# Nanobody edits against a CRM domain-containing protein

The binder, a nanobody, covered a mixed surface on a CRM domain-containing protein from Pseudomonadota: an acidic helix end and adjoining loop, part of the N-terminal region, and a C-terminal stretch of basic and hydrophobic residues. All structures and binding effects here were predicted by a model, and none was measured experimentally.

Target sequence: MTDTKLNTKEILELKARAHHLHPVVMVGQQGLTDAVIKETDAALTAHELIKVRVFGDDRAERIEICTALCEAVDAQLVQHIGKLLVLWRKNIEA

Starting nanobody: EVQLVESGGGLVQAGGSLRLFCAASGFTFSDYKFAWLRQAPGKRREWVAYINTVGLPRYADSVRDRFTISRDNAKNTVSLQMNSLKPEDTAIYFCAAIDRSNEIVRGDDSDIDHWGQGTQVTVSS

In silico complex, binder last:
């Protein structure tokens, strides 16, 4: 099977680009809702690289939310630092 | 073995509609994401529409608002409803499958794990 995941160099380039981003999606106390999924999808469509803030004090719960969000919107997790997620999703192009 | 069989192609006049179907077999359907791609004469193959494991659709700009991708997990089918067809939509349309564990990284053919044989759509003016 051919590996289609981002390589290390590509991830580093995305991390550098993401450094200056503001979070555009907030995952609040209600967790991963349909509204959050739709908002994240729209943001990825508009920007391809976004930052998401996940509220909550439990690291394990934040990791579970991150995993579920990435699957729901087909995003690659570029970086997870504390409560911030950096997500990447390439737009399909004609 | 994964098998994808397209149907529903044909000749239609501009402004008309067609619905393509893709029957999938040989795998657990819910573990796959699906796409429709097309190749017009003299052009490279391009992504048209995509639907993930939870039913979230994504579309190329050229077909947004005219095409609708859907999946039916009970029937193991993917469909593409094509409305307001234009001559530039003339192409061979391919059903494609991507394992849920694989990411769409490049936005091109290298992201696809399995292909159908294609079905011709011809839009006359």
């Amino acid at each position: 099977m051919t590996d289609t995941k981002l390589n290390t160099k590509e991830i580093l380039e995305l991390k550098a680009r993401a450094h200056h981003l503001h979070p555009v999606v907030m995952v609040g106390q209600q967790g991963l809702t349909d509204a959050v999924i739709k908002e994240t999808d729209a943001a990825l469509t508009a920007h391809e690289l976004i930052k998401v803030r996940v509220f909550g004090d439990d690291r394990a719960e934040r990791i579970e939310i991150c995993t579920a969000l990435c699957e729901a919107v087909d995003a690659q997790l570029v970086q997870h630092i504390g409560k911030l997620l950096v997500l990447w999703r390439k737009n399909i192009e004609a | 073995e994964v098998q994808l069989v397209e149907s529903g192609g044909g000749l239609v006049q501009a402004g008309g509609s067609l619905r393509l179907f893709c029957a999938a077999s040989g795998f657990t359907f819910s573990d796959y994401k699906f796409a429709w791609l097309r190749q017009a004469p003299g052009k490279r193959r391009e992504w048209v529409a995509y639907i993930n494991t939870v039913g979230l659709p994504r579309y190329a700009d050229s077909v947004r608002d005219r095409f609708t991708i859907s999946r039916d997990n009970a029937k193991n089918t993917v469909s593409l409803q094509m409305n307001s067809l234009k001559p530039e939509d003339t192409a061979i349309y391919f059903c494609a499958a991507i394992d849920r564990s694989n990411e769409i990284v490049r936005g091109d053919d290298s992201d696809i794990d399995h292909w159908g044989q294609g079905t011709q759509v011809t839009v006359s003016s």

Numbering is sequential along each chain and follows no antibody scheme. Initially, binder Lys33, Tyr50 and Asn52 surrounded target Asp74, while binder Arg100 and Arg106 formed salt bridges with target Glu71 and Glu10, respectively.

## Mutant 1

R58N, Y59M and E103V together were predicted to strengthen binding, and this mutant became the current lead. In CDR2, Arg58 had contacted target Lys90 and Ile92 but sat beside the like-charged target Arg89, to which Asn58 now hydrogen-bonded. Binder position 59 only grazed target Ile92 before and after. In CDR3, Val103 rested against target Gln76, which Glu103 had merely brushed. No single edit could be credited.

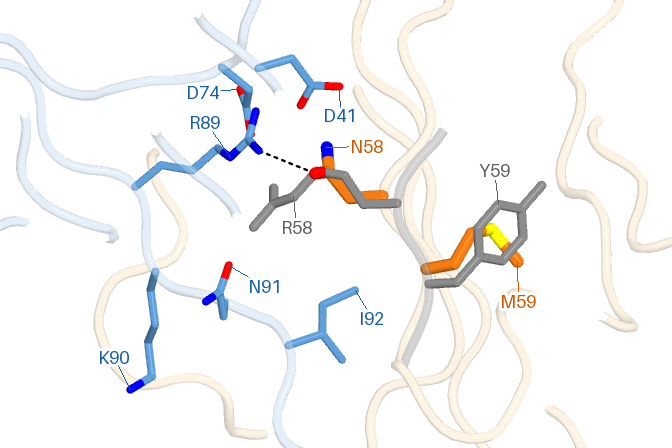
R58N and Y59M near target Arg89, Lys90 and Ile92, with old side chains gray, new ones orange and target residues blue. Throughout, dashed lines are the polar contacts of just the one model drawn; some don't hold up in repeat predictions, and the text doesn't count them.

## Mutant 2

V103D was computed to be unfavorable and was dropped. Binder Val103 had leaned on Gln76 in a target strand, whereas aspartate only skimmed target Lys5. This spot probably suited a nonpolar group better than a carboxylate, which is costly to pull away from water.

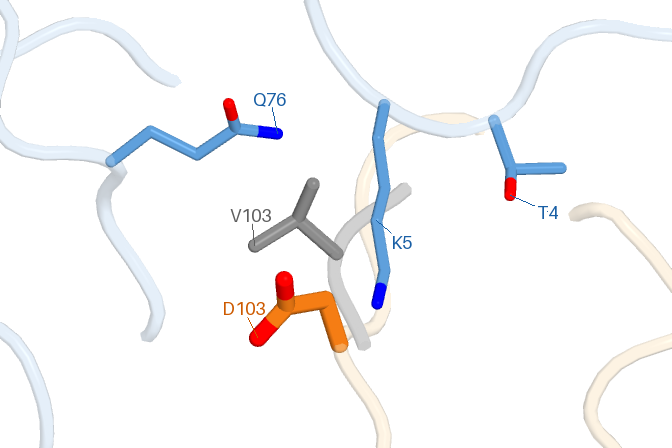
V103D beside target Thr4, Lys5 and Gln76.

## Mutant 3

With R106N and D111E, predicted affinity fell, and the current lead stayed. Both edits lay in CDR3. Asn106 lacked the arginine's salt bridge to target Glu10, and Glu111 lost a faint contact with target Thr4. The missing bridge was a plausible cause, although neither edit was tried alone.

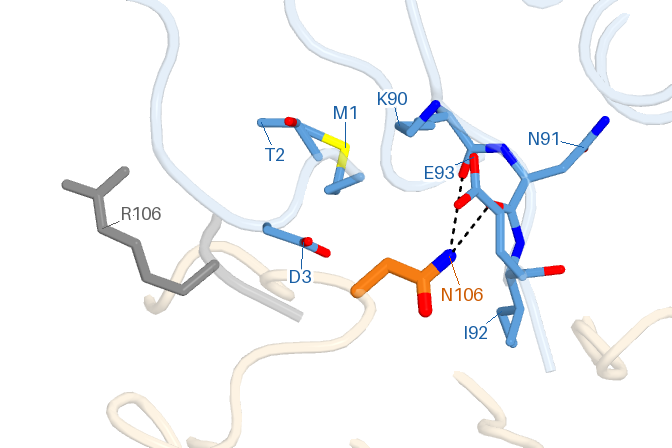
R106N near target Asp3 and Lys90, with the old binder superimposed on the new pose.

## Mutant 4

N58R, V103A and I104G were predicted to weaken binding and were not kept. Binder Arg58 again lay beside target Arg89, and Ala103 still reached target Gln76. Gly104 exchanged one set of marginal contacts for another, while binder Ala60 and Val105 lost contact with target Ile92 and Leu6, respectively. Glycine may have loosened CDR3, but its contribution was not isolated.

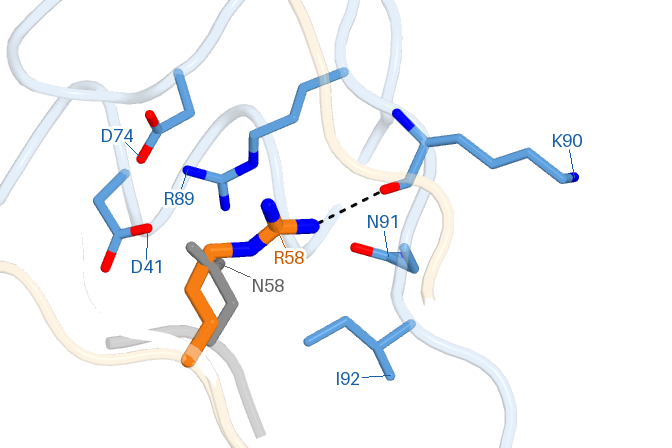
N58R among target Arg89, Lys90, Asn91 and Ile92.

## Mutant 5

N58R alone left predicted affinity about unchanged, so the current lead retained Asn58. Arginine gave up the hydrogen bond to target Arg89 but lay against that residue and target Ile92, and bonded to the backbone of target Lys90. These contacts may have offset the charge repulsion.

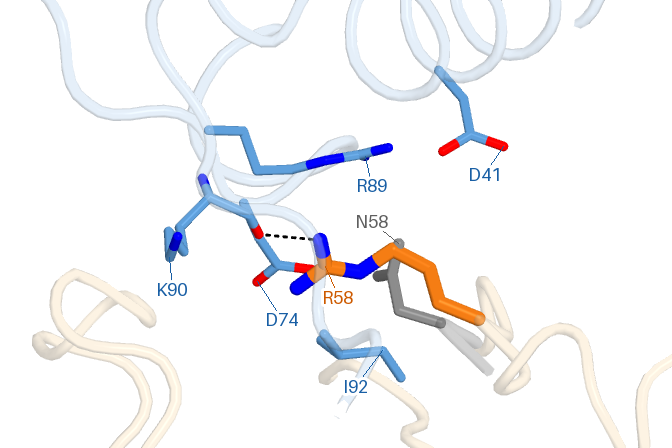
N58R with target Arg89, Lys90 and Ile92.

## Mutant 6

Predicted affinity fell sharply with L56Y, which was discarded. Leu56 in CDR2 had nestled against Asp41 and Val73 in the target's helices, and the mutant could not be placed reliably. The larger, rigid ring may not have fitted the space that leucine occupied.

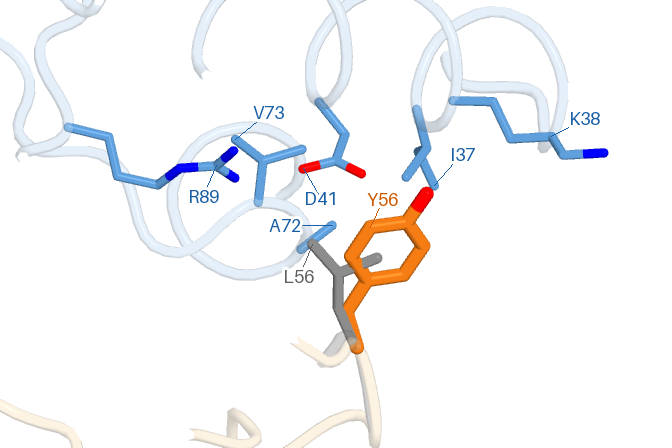
L56Y superimposed on the earlier pose, near target Asp41, Ala72 and Val73.

## Mutant 7

I104N was computed to be strongly unfavorable, leaving the current lead in place. Binder Ile104 had made only glancing contact with target Trp88 and Lys90, yet the mutant had no dependable binding mode. The contacts did not explain this; perhaps the hydrophobic side chain supported the shape of CDR3.

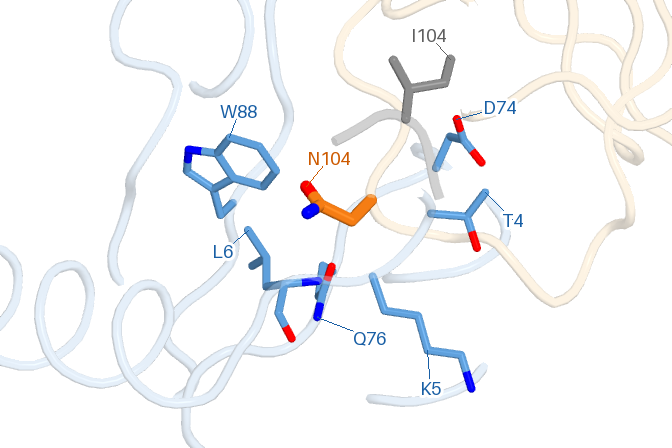
I104N overlaid on the earlier pose, near target Asp74, Gln76 and Trp88.

## Mutant 8

Pairing N58R with V105G was predicted to weaken binding, and the pair was set aside. Val105 in CDR3 had covered target Thr4, Lys5 and Leu6, whereas glycine made only faint contacts. Binder Arg58 behaved as in mutant 5, where it was neutral, which pointed to the missing valine side chain as the cause.

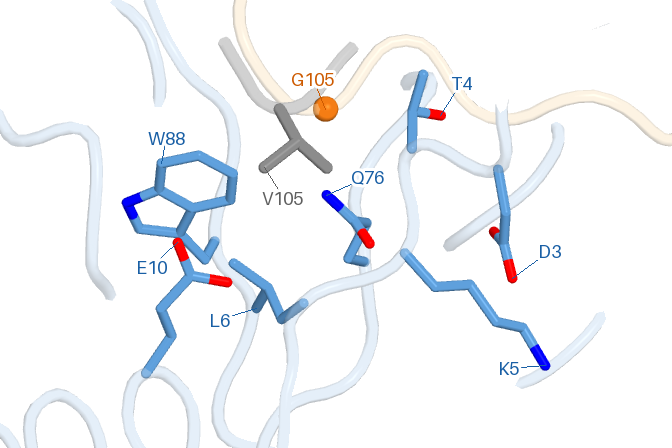
V105G beside target Thr4, Lys5, Leu6 and Trp88.

## Mutant 9

For N58F, R100H and I104Q, predicted affinity fell steeply, and none was retained. Binder Asn58 had hydrogen-bonded to target Arg89, Arg100 had paired with target Glu71, and Ile104 had hardly reached the target. With no trustworthy complex for the mutant, the loss could not be divided among the edits.

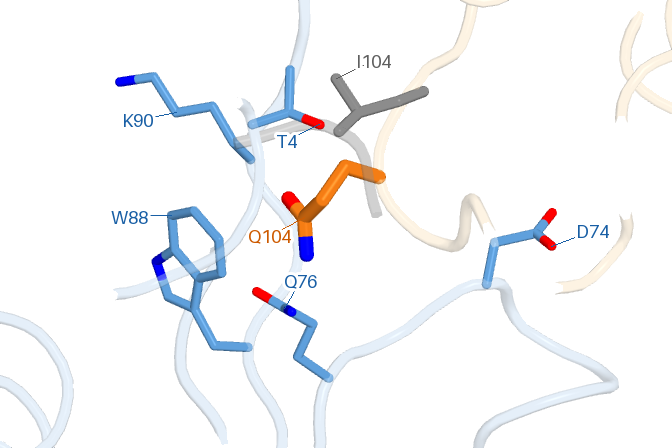
I104Q near target Asp74, Gln76, Trp88 and Lys90.

## Mutant 10

T53M, R100S and I104Y were predicted to weaken binding greatly and were dropped. Binder Thr53 had lightly touched target Glu71, the partner of binder Arg100, and the mutant had no well-defined placement. Losing the positive charge or replacing binder Ile104 could have contributed, as could the longer methionine.

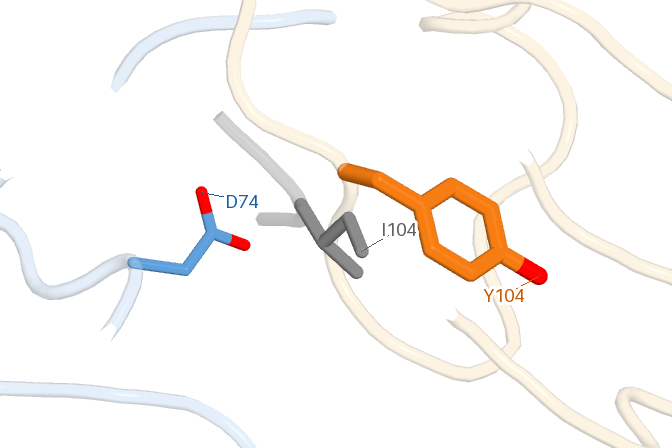
I104Y superimposed on the earlier pose, beside target Asp74.

## Mutant 11

R100F was computed to be unfavorable, so the current lead stood. The salt bridge from CDR3 to target Glu71 disappeared, and phenylalanine found no lasting partner. A neutral ring presumably complemented this acidic helix end less well than a cation.

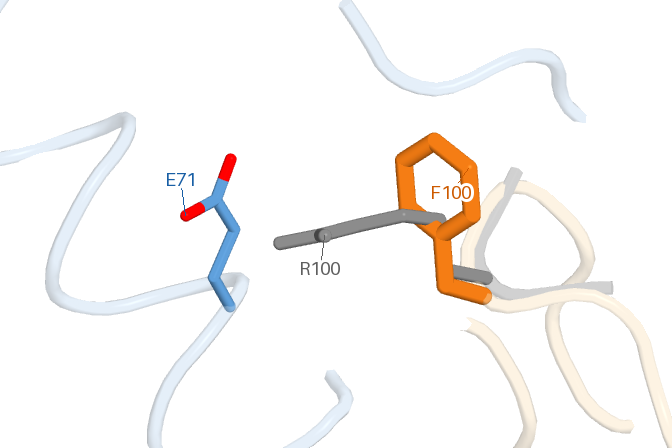
R100F and target Glu71.

## Mutant 12

With R100T, predicted affinity fell, and the edit was not kept. Binder Thr100 made no persistent contact in place of the bridge to target Glu71, and binder Val105 slipped off target Leu6. A loss with both a small polar residue and a large aromatic one suggested that charge mattered more than size.

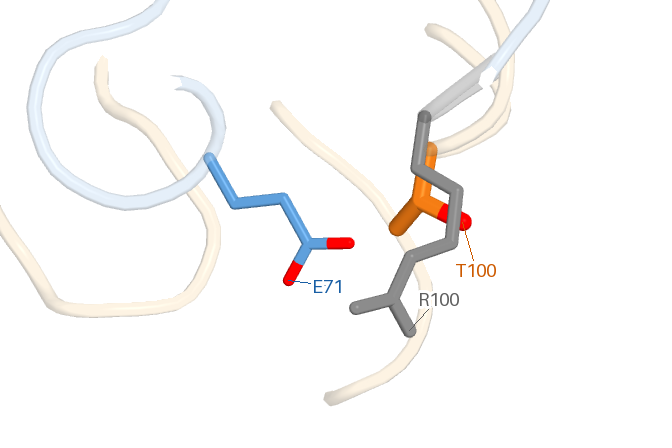
R100T and target Glu71.

## Mutant 13

Y50E was predicted to weaken binding severely and was discarded. Tyr50 in CDR2 had spanned target Asp74 and Ile92, and no reliable complex emerged with glutamate. The edit likely both removed useful aromatic surface and brought a repelling negative charge toward target Asp74.

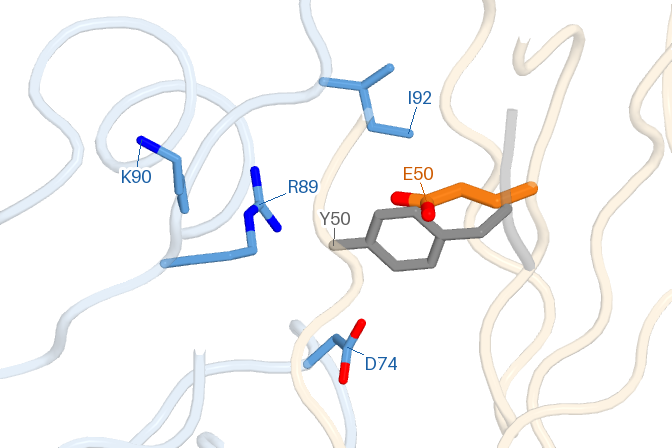
Y50E among target Asp74, Arg89, Lys90 and Ile92.

## Mutant 14

With N58R and G107Y, predicted affinity rose, and both entered the current lead. Gly107 in CDR3 had scarcely reached target Lys90. Tyrosine hydrogen-bonded to that residue's backbone and lay along target Lys90, Asn91 and Ile92. Binder Arg58, again against target Arg89, had been neutral alone, so the gain probably came from the ring covering this loop.

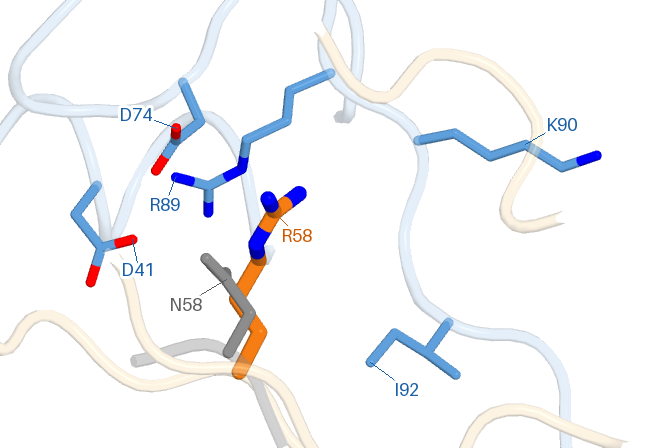
N58R near target Asp74, Arg89, Lys90 and Ile92.

## Mutant 15

R58E, S101Y and D111P were computed to be highly unfavorable and were not adopted. Binder Arg58 had rested on target Arg89, Ser101 had grazed target Thr2, and Asp111 had formed a salt bridge with target Lys5. The mutant's placement was uncertain. Losing that bridge or constraining CDR3 with proline were possible causes, but neither was isolated.

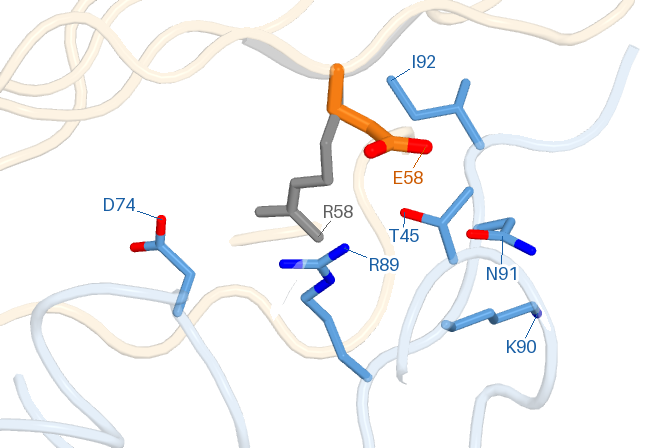
R58E overlaid on the earlier pose, near target Arg89, Lys90 and Asn91.

## Mutant 16

R100K was computed to be roughly neutral, and the current lead kept arginine. Lysine did not maintain the salt bridge to target Glu71, though binder Val103 gained contact with target Gln76. Set against the phenylalanine and threonine results, this suggested that a nearby positive charge could suffice without a fixed ion pair.

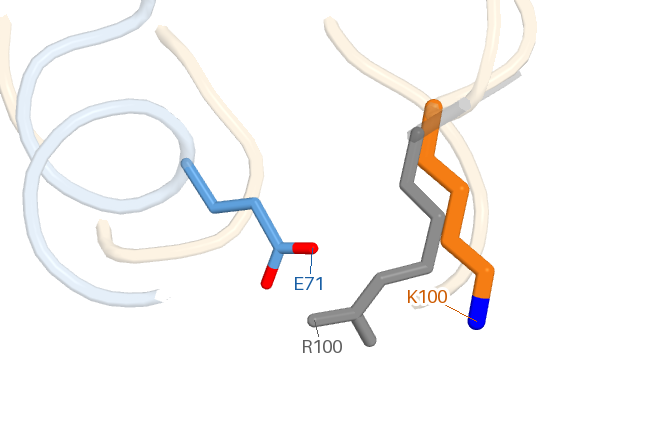
R100K and target Glu71.

## Mutant 17

N52T was predicted to strengthen binding and joined the current lead. Asn52 in CDR2 had hydrogen-bonded to target Asp74 and the backbone of target Ala72. Threonine kept only the latter bond and settled against that alanine. Binder Thr53 gained a hydrogen bond to target Glu71, binder Arg100 packed against the same glutamate, and binder Tyr50 regained target Ile92. The compact, branched side chain may have seated the loop more snugly.

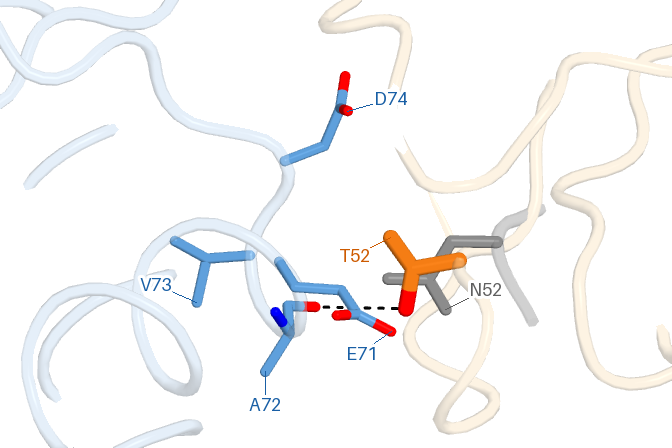
N52T beside target Glu71, Ala72, Val73 and Asp74.

## Mutant 18

Predicted affinity fell sharply with V105G, which was rejected. Binder Val105 had lain against target Lys5 and Trp88, whereas glycine made a backbone-to-backbone hydrogen bond with target Lys90. Some contacts formed elsewhere, but binder Tyr50, Thr52 and Thr53 lost those gained in mutant 17. As in mutant 8, valine's bulk appeared to help position the binder.

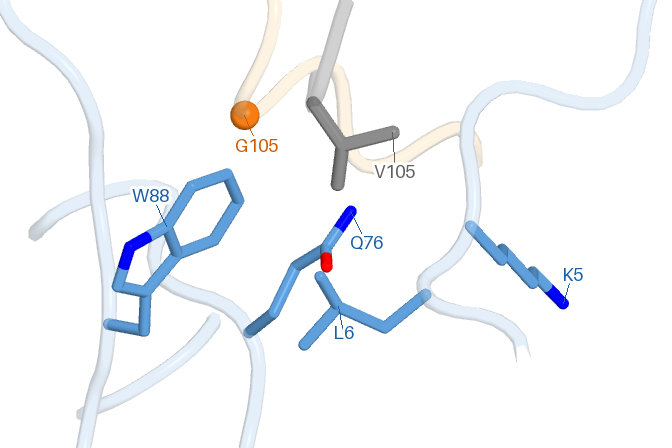
V105G among target Lys5, Leu6, Gln76 and Trp88.

## The final design

Mutant 17 was the best overall, differing from the start by N52T, Y59M, E103V and G107Y, with position 58 back to arginine. It was predicted to bind much more strongly than the starting nanobody, and its interface was modelled with confidence.

Final sequence: EVQLVESGGGLVQAGGSLRLFCAASGFTFSDYKFAWLRQAPGKRREWVAYITTVGLPRMADSVRDRFTISRDNAKNTVSLQMNSLKPEDTAIYFCAAIDRSNVIVRYDDSDIDHWGQGTQVTVSS

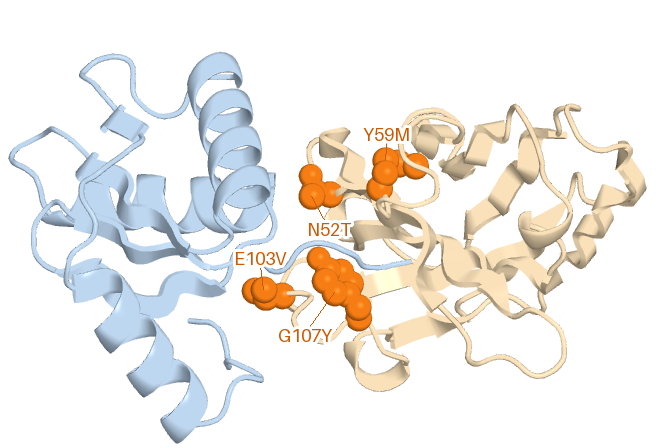
The whole final complex, with the target pale blue, the binder pale orange and side chains that differ from the start as orange spheres.

## What this target wants from a binder

At the acidic patch, the predictions favored a positive residue at binder position 100, near target Glu71, and threonine at 52, against target Ala72. Binder Tyr50 and Lys33 held target Asp74, although the lysine was never varied. Along the target's C-terminal loop, they favored tyrosine at binder position 107, while 58 accepted arginine or asparagine.

They also favored aliphatic side chains at binder Leu56, Val103, Ile104 and Val105. The salt bridges from binder Arg106 and Asp111 to target Glu10 and Lys5 looked worth preserving, though that evidence came only from combined edits. In the binder, the predictions argued against acids at 50 or 103, tyrosine at 56, a neutral residue at 100, asparagine at 104 and glycine at 105.